Fitting a nanobody to an Erwiniaceae LprI-like domain

The chemical problem at this site is that charged, polar and greasy side chains sit close together across helices and loops. A binder has to cover the greasy ones without burying polar groups unpaired. The target is a lysozyme inhibitor LprI-like N-terminal domain-containing protein from Erwiniaceae, possibly just one domain of it. Every structure and outcome here is computed, not measured.

Target: MKKIVLLAMVASLYQVSAFAKDDCNNATSDAEINACYKASKADAEKQLNQEYGNAKKRIDAEYSASPADLQSYTSTLTESQRGWLKYRDGQCNLESFMAEKGTITHDTLTDKCVARIDLDRVEQLKAIPYE

Starting nanobody: DVQLVESGGGVVQPGGSLRLSCVASGYTNSFYLFGWYRQAPGKEREKVAHIFLGSDTNYADSAKGRFTISRDESKNTVYLQMNSLRPEDTAAYYCRAVDLNTFRSYWGQGTLVTVSS

In silico complex, binder last:
């Protein structure tokens, strides 16, 4: 009973990982292209949120003995992330601008842009804190 | 490399019809936009019609009601059906495709349409 549930959850996680490896360039229809980039965005958002949390944990560990530095670094990261979000939303509005809102093309271009910029930010967050 | 090849141009009487074809080769299946453009001698190139993912279409005012853009997804082919042709439709017609990944435009060599009596 308990082992069967664990195997099913492992299979689900493995299946999700396999989809995250798929190249959206191999999609064969407009609907498949749109769905692929929607999934890519969802995965990138998950990675971004996870790495942001990981970065905060690393900052806590690094500055645990210096509360003033901890507060200052954490506040700076929060401010940086808010500014980055405004940049991302602006850039993705530029990349989808030629397509009418509410269309498959607009959604696909937006999701593709968000996924790309999220993954770039994930790499930046992995380096925090700098030493 | 991606290549676009237009065909179907020719000489036609006013009120006639032509169907232009554009075949993409050397491609990925990652275009978000196909378009038809035209350039008459001594004039600027202008949009005629666009087709986006999901078959959303957009037309220049001069083409509305007379021209229809369509796409065969399975062959990366785009068409322009031109009806009720007029002498002012005389131009070189160019196909354009825009890469979803790079935003790079690819252009065909053009096909000449002449509408004369």
């Amino acid at each position: 009973m308990k082992k069967i549930v664990l195997l099913a959850m492992v299979a689900s996680l493995y299946q999700v990982s396999a989809f995250a490896k798929d190249d959206c360039n191999n999609a064969t229809s407009d609907a498949e292209i749109n769905a692929c980039y929607k999934a890519s965005k969802a995965d990138a958002e998950k990675q971004l949120n996870q790495e942001y949390g990981n970065a905060k944990k690393r900052i806590d560990a690094e500055y645990s003995a210096s509360p003033a530095d901890l507060q200052s670094y954490t506040s700076t990261l929060t401010e940086s992330q808010r500014g980055w979000l405004k940049y991302r939303d602006g850039q993705c509005n530029l990349e989808s601008f030629m397509a009418e809102k509410g269309t498959i093309t607009h959604d696909t271009l937006t999701d593709k842009c968000v996924a790309r910029i999220d993954l770039d930010r994930v790499e930046q967050l992995k380096a925090i804190p700098y030493e | 490399d991606v290549q676009l090849v237009e065909s179907g141009g020719g000489v036609v009487q006013p009120g006639g019809s032509l169907r232009l074809s554009c075949v993409a080769s050397g491609y990925t299946n990652s275009f978000y936009l196909f378009g038809w453009y035209r350039q008459a001698p001594g004039k600027e190139r202008e949009k005629v019609a666009h087709i986006f993912l999901g078959s959303d279409t957009n037309y220049a005012d001069s083409a509305k009601g007379r021209f229809t853009i369509s796409r065969d997804e399975s062959k990366n082919t785009v068409y322009l059906q031109m009806n009720s042709l007029r002498p002012e439709d005389t131009a070189a017609y160019y196909c354009r495709a825009v890469d979803l990944n790079t935003f790079r435009s690819y252009w065909g060599q053009g096909t000449l349409v002449t509408v004369s009596s």

Numbering is sequential along each chain. Initially, binder Tyr32 rests on target Met98, Thr105 and Leu109, CDR2 lies near target Asp30, and CDR3 reaches target Glu95 and Lys112. Each step swaps binder residues in the incumbent, the best design so far, and is compared with it.

Step 1 is Leu100 to Ile in CDR3. Predicted outcome: about the same affinity, so the incumbent stays. Both isomers touch target Tyr37 and Lys112. Ile trades target Thr108 for Leu109, and the loop's backbone hydrogen bonds to Lys112 disappear, with little net effect.

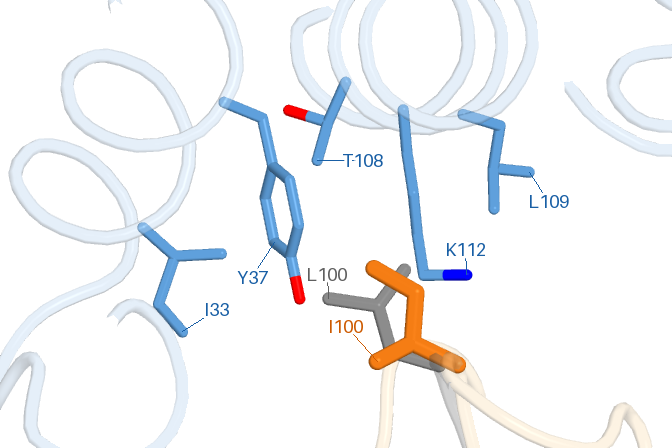
Leu100 to Ile near target Tyr37, Leu109 and Lys112, with the old side chain gray, the new orange and the target blue. Each close-up shows one of several predicted models, with close polar atoms joined by dashes; a bond that most other predictions lack is treated as absent in the text.

In step 2, the CDR1 variant Phe31 to Thr is modelled as an improved binder and takes over. Phe had no steady contact, whereas Thr hydrogen-bonds to target Asn25 and packs against target Ile33, plausibly suiting both with its hydroxyl and methyl. The pose also shifts: binder Tyr32 loses its contacts, while binder Phe52 gains target Asp30 and Ile33.

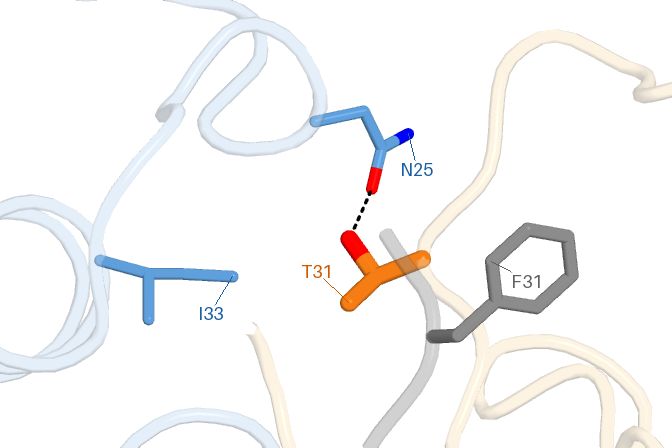
Phe31 to Thr beside target Asn25 and Ile33.

Looking at step 3, Leu100 to Ile with Phe103 to Trp in CDR3, the predicted verdict is favorable, and both carry forward. Ile keeps target Leu109 and adds packing on Lys112. Trp keeps target Glu95 and trades Met98 for Leu109. Ile alone was neutral, but in the earlier pose, so neither swap can claim the gain.

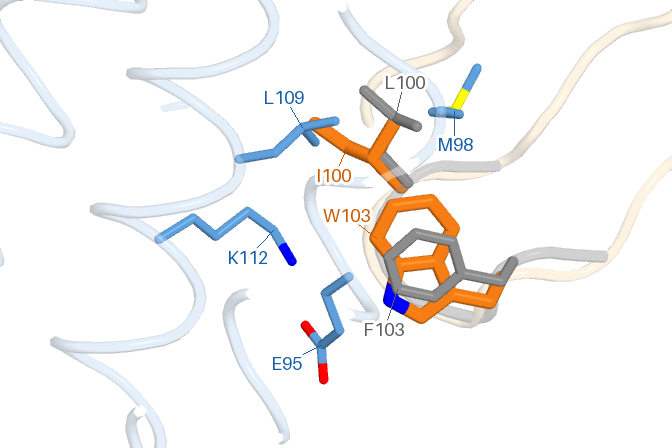
Leu100 to Ile and Phe103 to Trp with target Glu95, Met98, Leu109 and Lys112.

Step 4 is Asp56 to Glu in CDR2. Predicted outcome: loss of affinity. Like Asp, Glu hydrogen-bonds to the backbone of target Ile104 and Thr105, but it misses the Thr105 side chain. Binder Gly54 also loses its bond to target Asp30. The charge is unchanged, so the extra length probably matters.

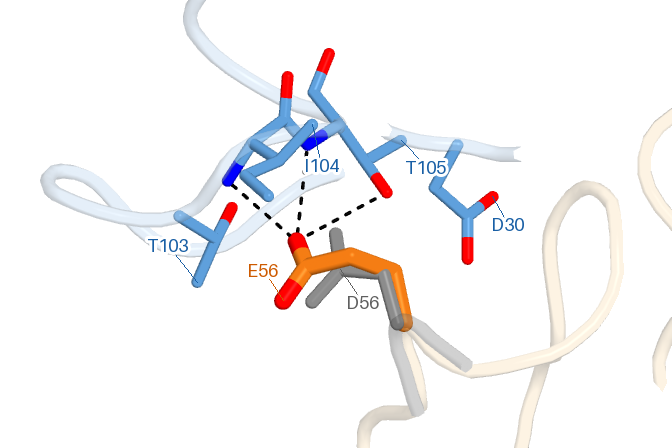
Asp56 to Glu among target Asp30, Ile104 and Thr105.

Step 5, Phe52 to Tyr in CDR2, gives what is expected to be a badly compromised binder. Phe contacts target Asp30, Ile33, Thr105 and Thr108. Tyr retains only Thr105 and picks up Met98, and neighbouring binder contacts rearrange. Apparently this spot cannot accommodate the hydroxyl.

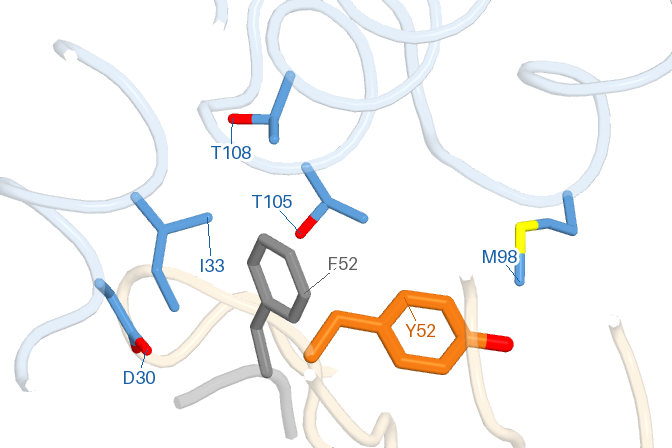
Phe52 to Tyr with target Asp30, Ile33, Met98, Thr105 and Thr108.

For step 6, Leu53 to Tyr with Ser55 to Ala in CDR2, the computed verdict is strongly unfavorable. Leu covers target Thr28, Ser29, Asp30 and Ile33, but Tyr keeps only Ile33. Ala has no hydroxyl to offer target Asp30, and both positions lose their hydrogen bonds to it. Either swap could be responsible.

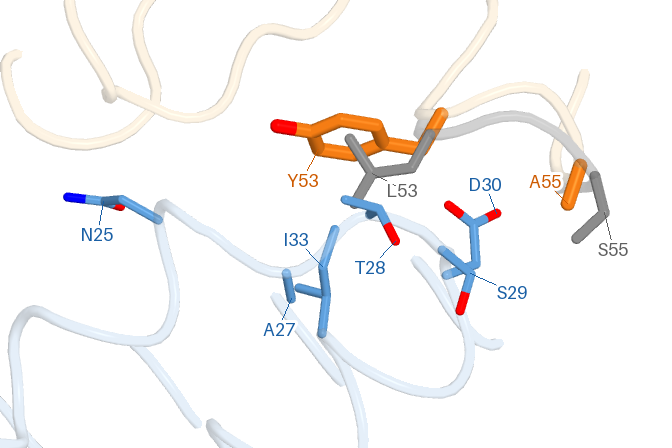
Leu53 to Tyr and Ser55 to Ala near target Thr28, Ser29, Asp30 and Ile33.

Step 7 is Leu33 to Phe in CDR1. Predicted outcome: a large loss of affinity. The ring extends contact from target Met98 to Thr105 and Leu109, but binder Thr31 loses its bond to target Asn25, and binder Phe52 leaves target Asp30 and Thr108. The bulk seems to displace useful contacts elsewhere.

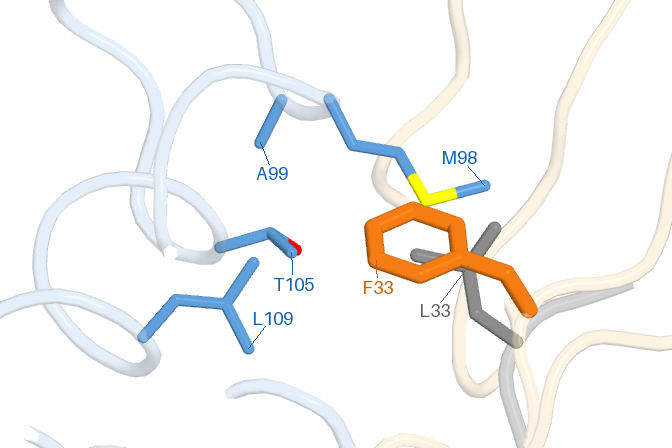
Leu33 to Phe against target Met98, Thr105 and Leu109.

In step 8, the CDR1 variant Ser30 to Asn is modelled as a much poorer binder. Ser only grazes target Asn25, and Asn merely brushes Asn25, Ala27 and Thr28. Binder Phe52 and Leu53 each shed a contact, but that hardly explains so large a drop.

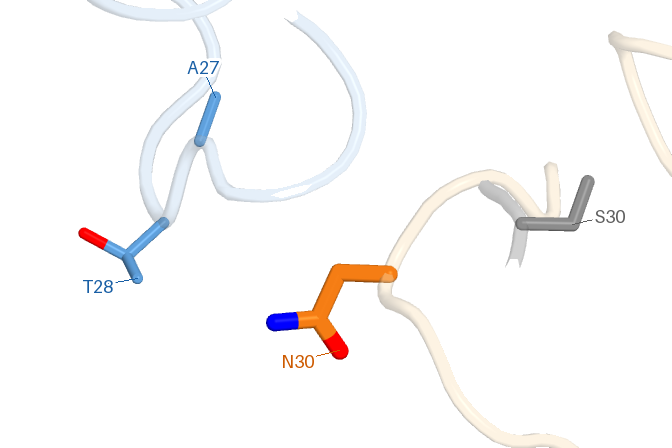
Ser30 to Asn near target Ala27 and Thr28, with the old binder laid onto the new pose.

Looking at step 9, Leu33 to Ile, the predicted verdict is favorable, making this the incumbent. Ile keeps target Met98 and adds Leu109, while binder framework Lys47 gains a hydrogen bond to the Met98 backbone. Moving the branch appears to improve hydrophobic fit without Phe's bulk.

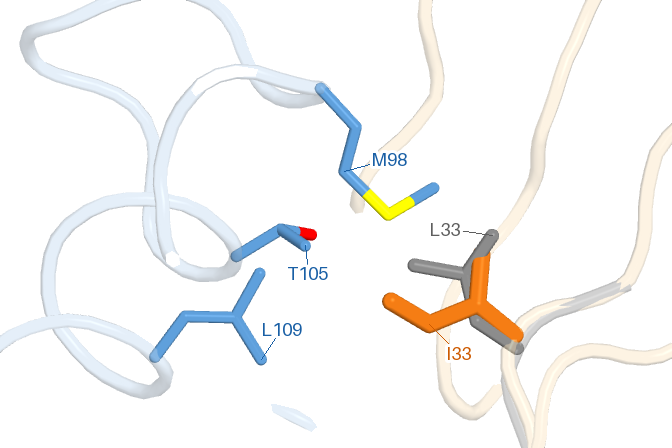
Leu33 to Ile with target Met98, Thr105 and Leu109.

Step 10 is Ser30 to Leu. Predicted outcome: weaker binding. Leu gains real packing on target Thr28, but binder Thr31 loses its bond to target Asn25 and its contact with target Ile33. Together with the Asn result, this suggests that larger side chains here disturb their neighbours.

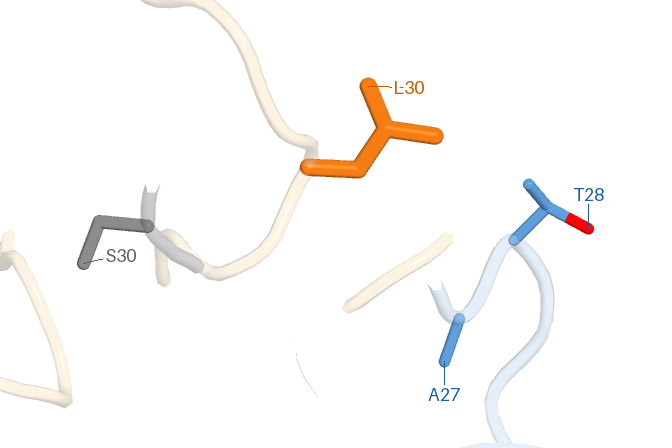
Ser30 to Leu near target Ala27 and Thr28, with the old binder laid onto the new pose.

Step 11, Asp56 to Tyr, yields a binder expected to be weaker. Tyr packs on target Ala99, Thr103 and Thr105 and bonds to the target Glu100 backbone, but forfeits Asp's hydrogen bonds to Ile104 and Thr105. A short carboxylate probably suits those donors better.

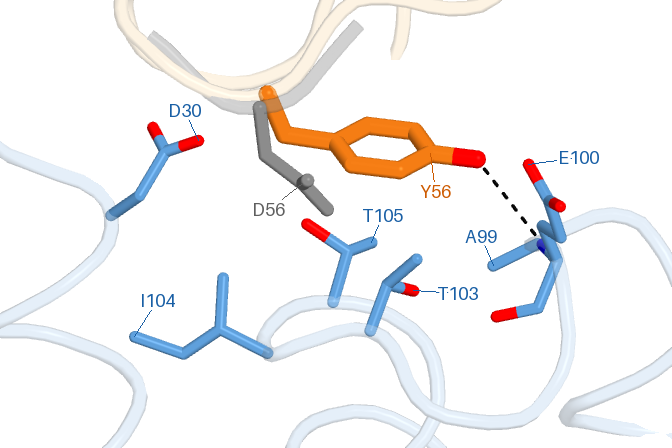
Asp56 to Tyr among target Ala99, Glu100, Thr103, Ile104 and Thr105.

For step 12, Phe52 to Leu, the computed verdict is strongly unfavorable. Leu holds target Asp30 but lets go of Ile33, Thr105 and Thr108. With Tyr also faring badly, the site seems to need Phe's particular shape as well as its hydrophobicity.

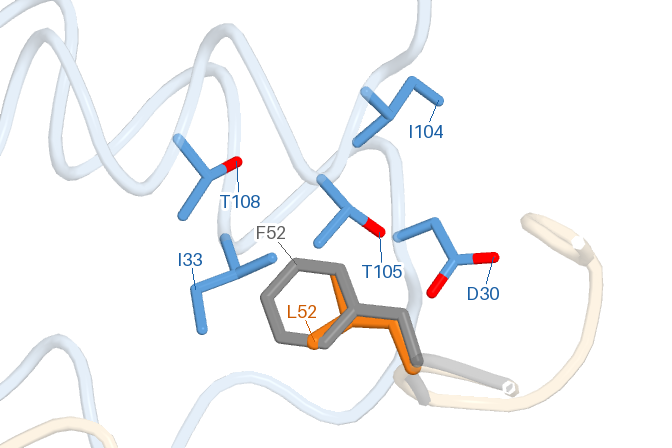
Phe52 to Leu with target Asp30, Ile33, Thr105 and Thr108.

Step 13 pairs Thr31 to Ser with Trp103 to Ser. Predicted outcome: a large loss of affinity. Despite its hydroxyl, Ser31 loses the bond to target Asn25 and only skims target Ile33. Ser103 abandons target Glu95 and Leu109. Both swaps remove nonpolar surface, and their costs cannot be separated.

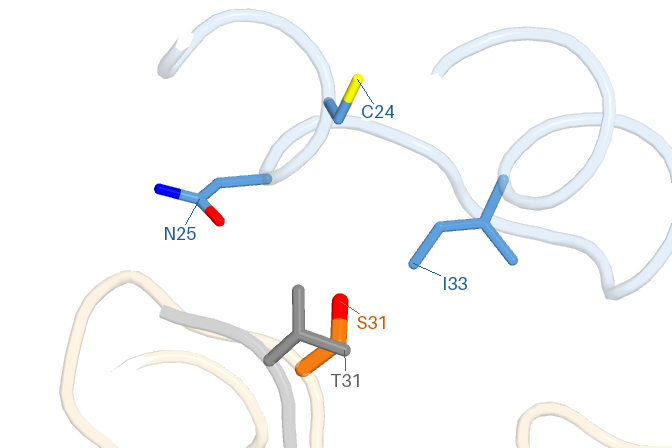
Thr31 to Ser near target Cys24, Asn25 and Ile33.

In step 14, the variant combining Ile33 to Val and Asp56 to Ser is modelled as a severely compromised binder. The shorter Val keeps target Met98 but loses Leu109. Ser still bonds to target Thr105, but not to Asp30 or the Ile104 and Thr105 backbone. Binder Thr31 and Lys47 lose their bonds too, and blame cannot be assigned to one swap.

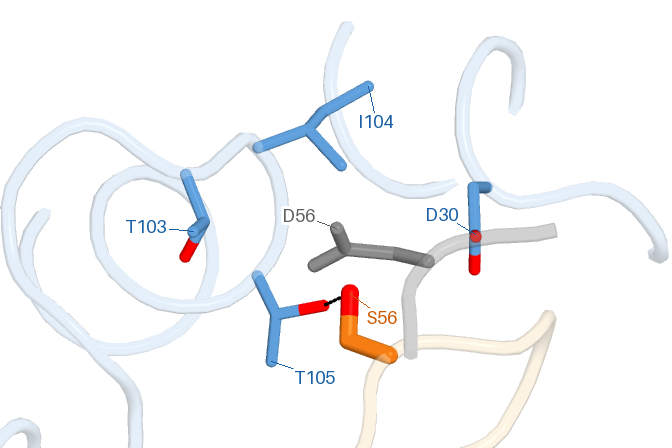
Asp56 to Ser with target Asp30, Ile104 and Thr105.

Looking at step 15, Asn29 to Leu with Ser30 to Gln in CDR1, the predicted verdict is strongly unfavorable. Leu cannot reproduce Asn's hydrogen bond to target Asp23, and Gln again enlarges binder position 30. The variant has no reliable pose, so both explanations are conjecture.

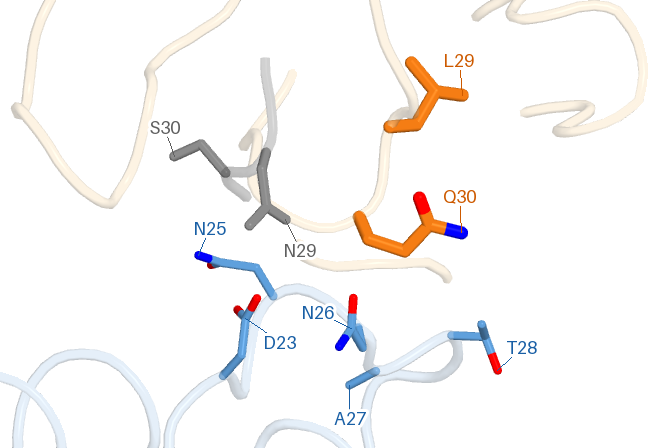
Asn29 to Leu and Ser30 to Gln near target Asp23 and Asn25, with the variant laid onto the earlier pose.

Step 16 retries Phe52 to Tyr, now with binder Ile33 present. Predicted outcome: a large loss of affinity. Phe's packing on target Asp30, Ile33, Thr105 and Thr108 gives way to a placement too uncertain to interpret. The hydroxyl is disfavored in both backgrounds.

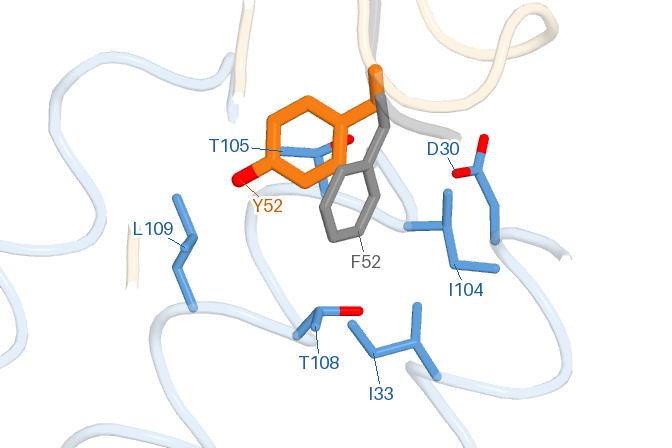
Phe52 to Tyr near target Asp30, Ile33, Thr105 and Thr108.

In step 17, the CDR2 variant Gly54 to Ala is expected to bind about as well as the incumbent, which stays. The backbone bond to target Asp30 survives, though binder Leu53 stops packing on that residue. A methyl appears tolerable here.

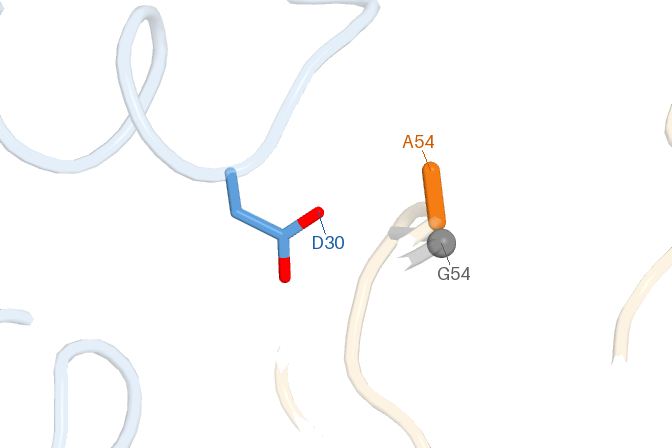
Gly54 to Ala beside target Asp30.

For step 18, His50 to Tyr in CDR2 with Ile100 to Leu, the computed verdict is unfavorable. Tyr packs on target Ala99, which His only grazed. Leu keeps target Leu109 and the backbone bond to Lys112 but stops packing against that lysine, and binder Lys47 loses its bond to target Met98. Neither swap is isolated.

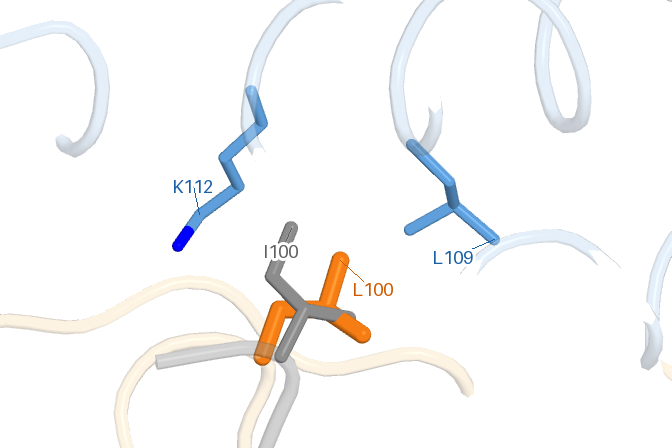
Ile100 to Leu against target Leu109 and Lys112.

The best design overall is therefore the one from step 9, carrying Phe31 to Thr, Leu33 to Ile, Leu100 to Ile and Phe103 to Trp. It is predicted to bind far better than the start, with a confidently modelled interface.

Final nanobody: DVQLVESGGGVVQPGGSLRLSCVASGYTNSTYIFGWYRQAPGKEREKVAHIFLGSDTNYADSAKGRFTISRDESKNTVYLQMNSLRPEDTAAYYCRAVDINTWRSYWGQGTLVTVSS

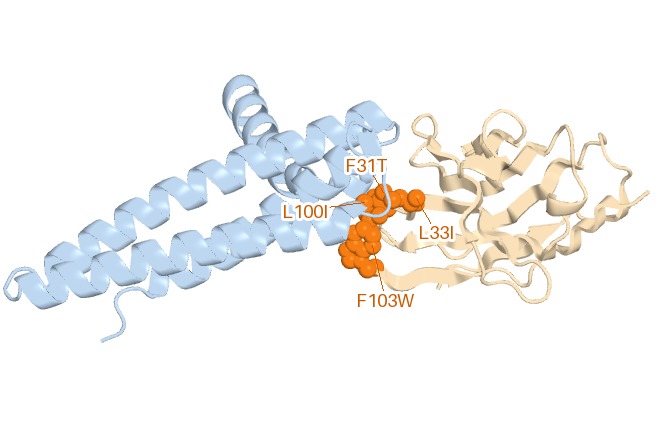
The final complex, target pale blue and binder pale orange, with changed side chains as orange spheres.

For this target, the predictions favor closely fitted nonpolar groups among short hydrogen-bonding ones. Binder position 52 wants Phe against target Ile33, Thr105 and Thr108, and binder position 33 wants Ile against target Met98 and Leu109. Binder Thr31 serves target Asn25, while binder Asp56 suits the donors of target Ile104 and Thr105.

With less direct evidence, they favor keeping binder Leu53 and Ser55 around target Asp30, binder Asn29 by target Asp23, and hydrophobic binder Ile100 and Trp103 over target Leu109. Gly or Ala will do at binder position 54. In the binder, they argue against enlarging Ser30, lengthening Asp56, putting Phe at 33, or putting Tyr or Leu at 52. Extra local contact is not favored when established hydrogen bonds are lost along the way.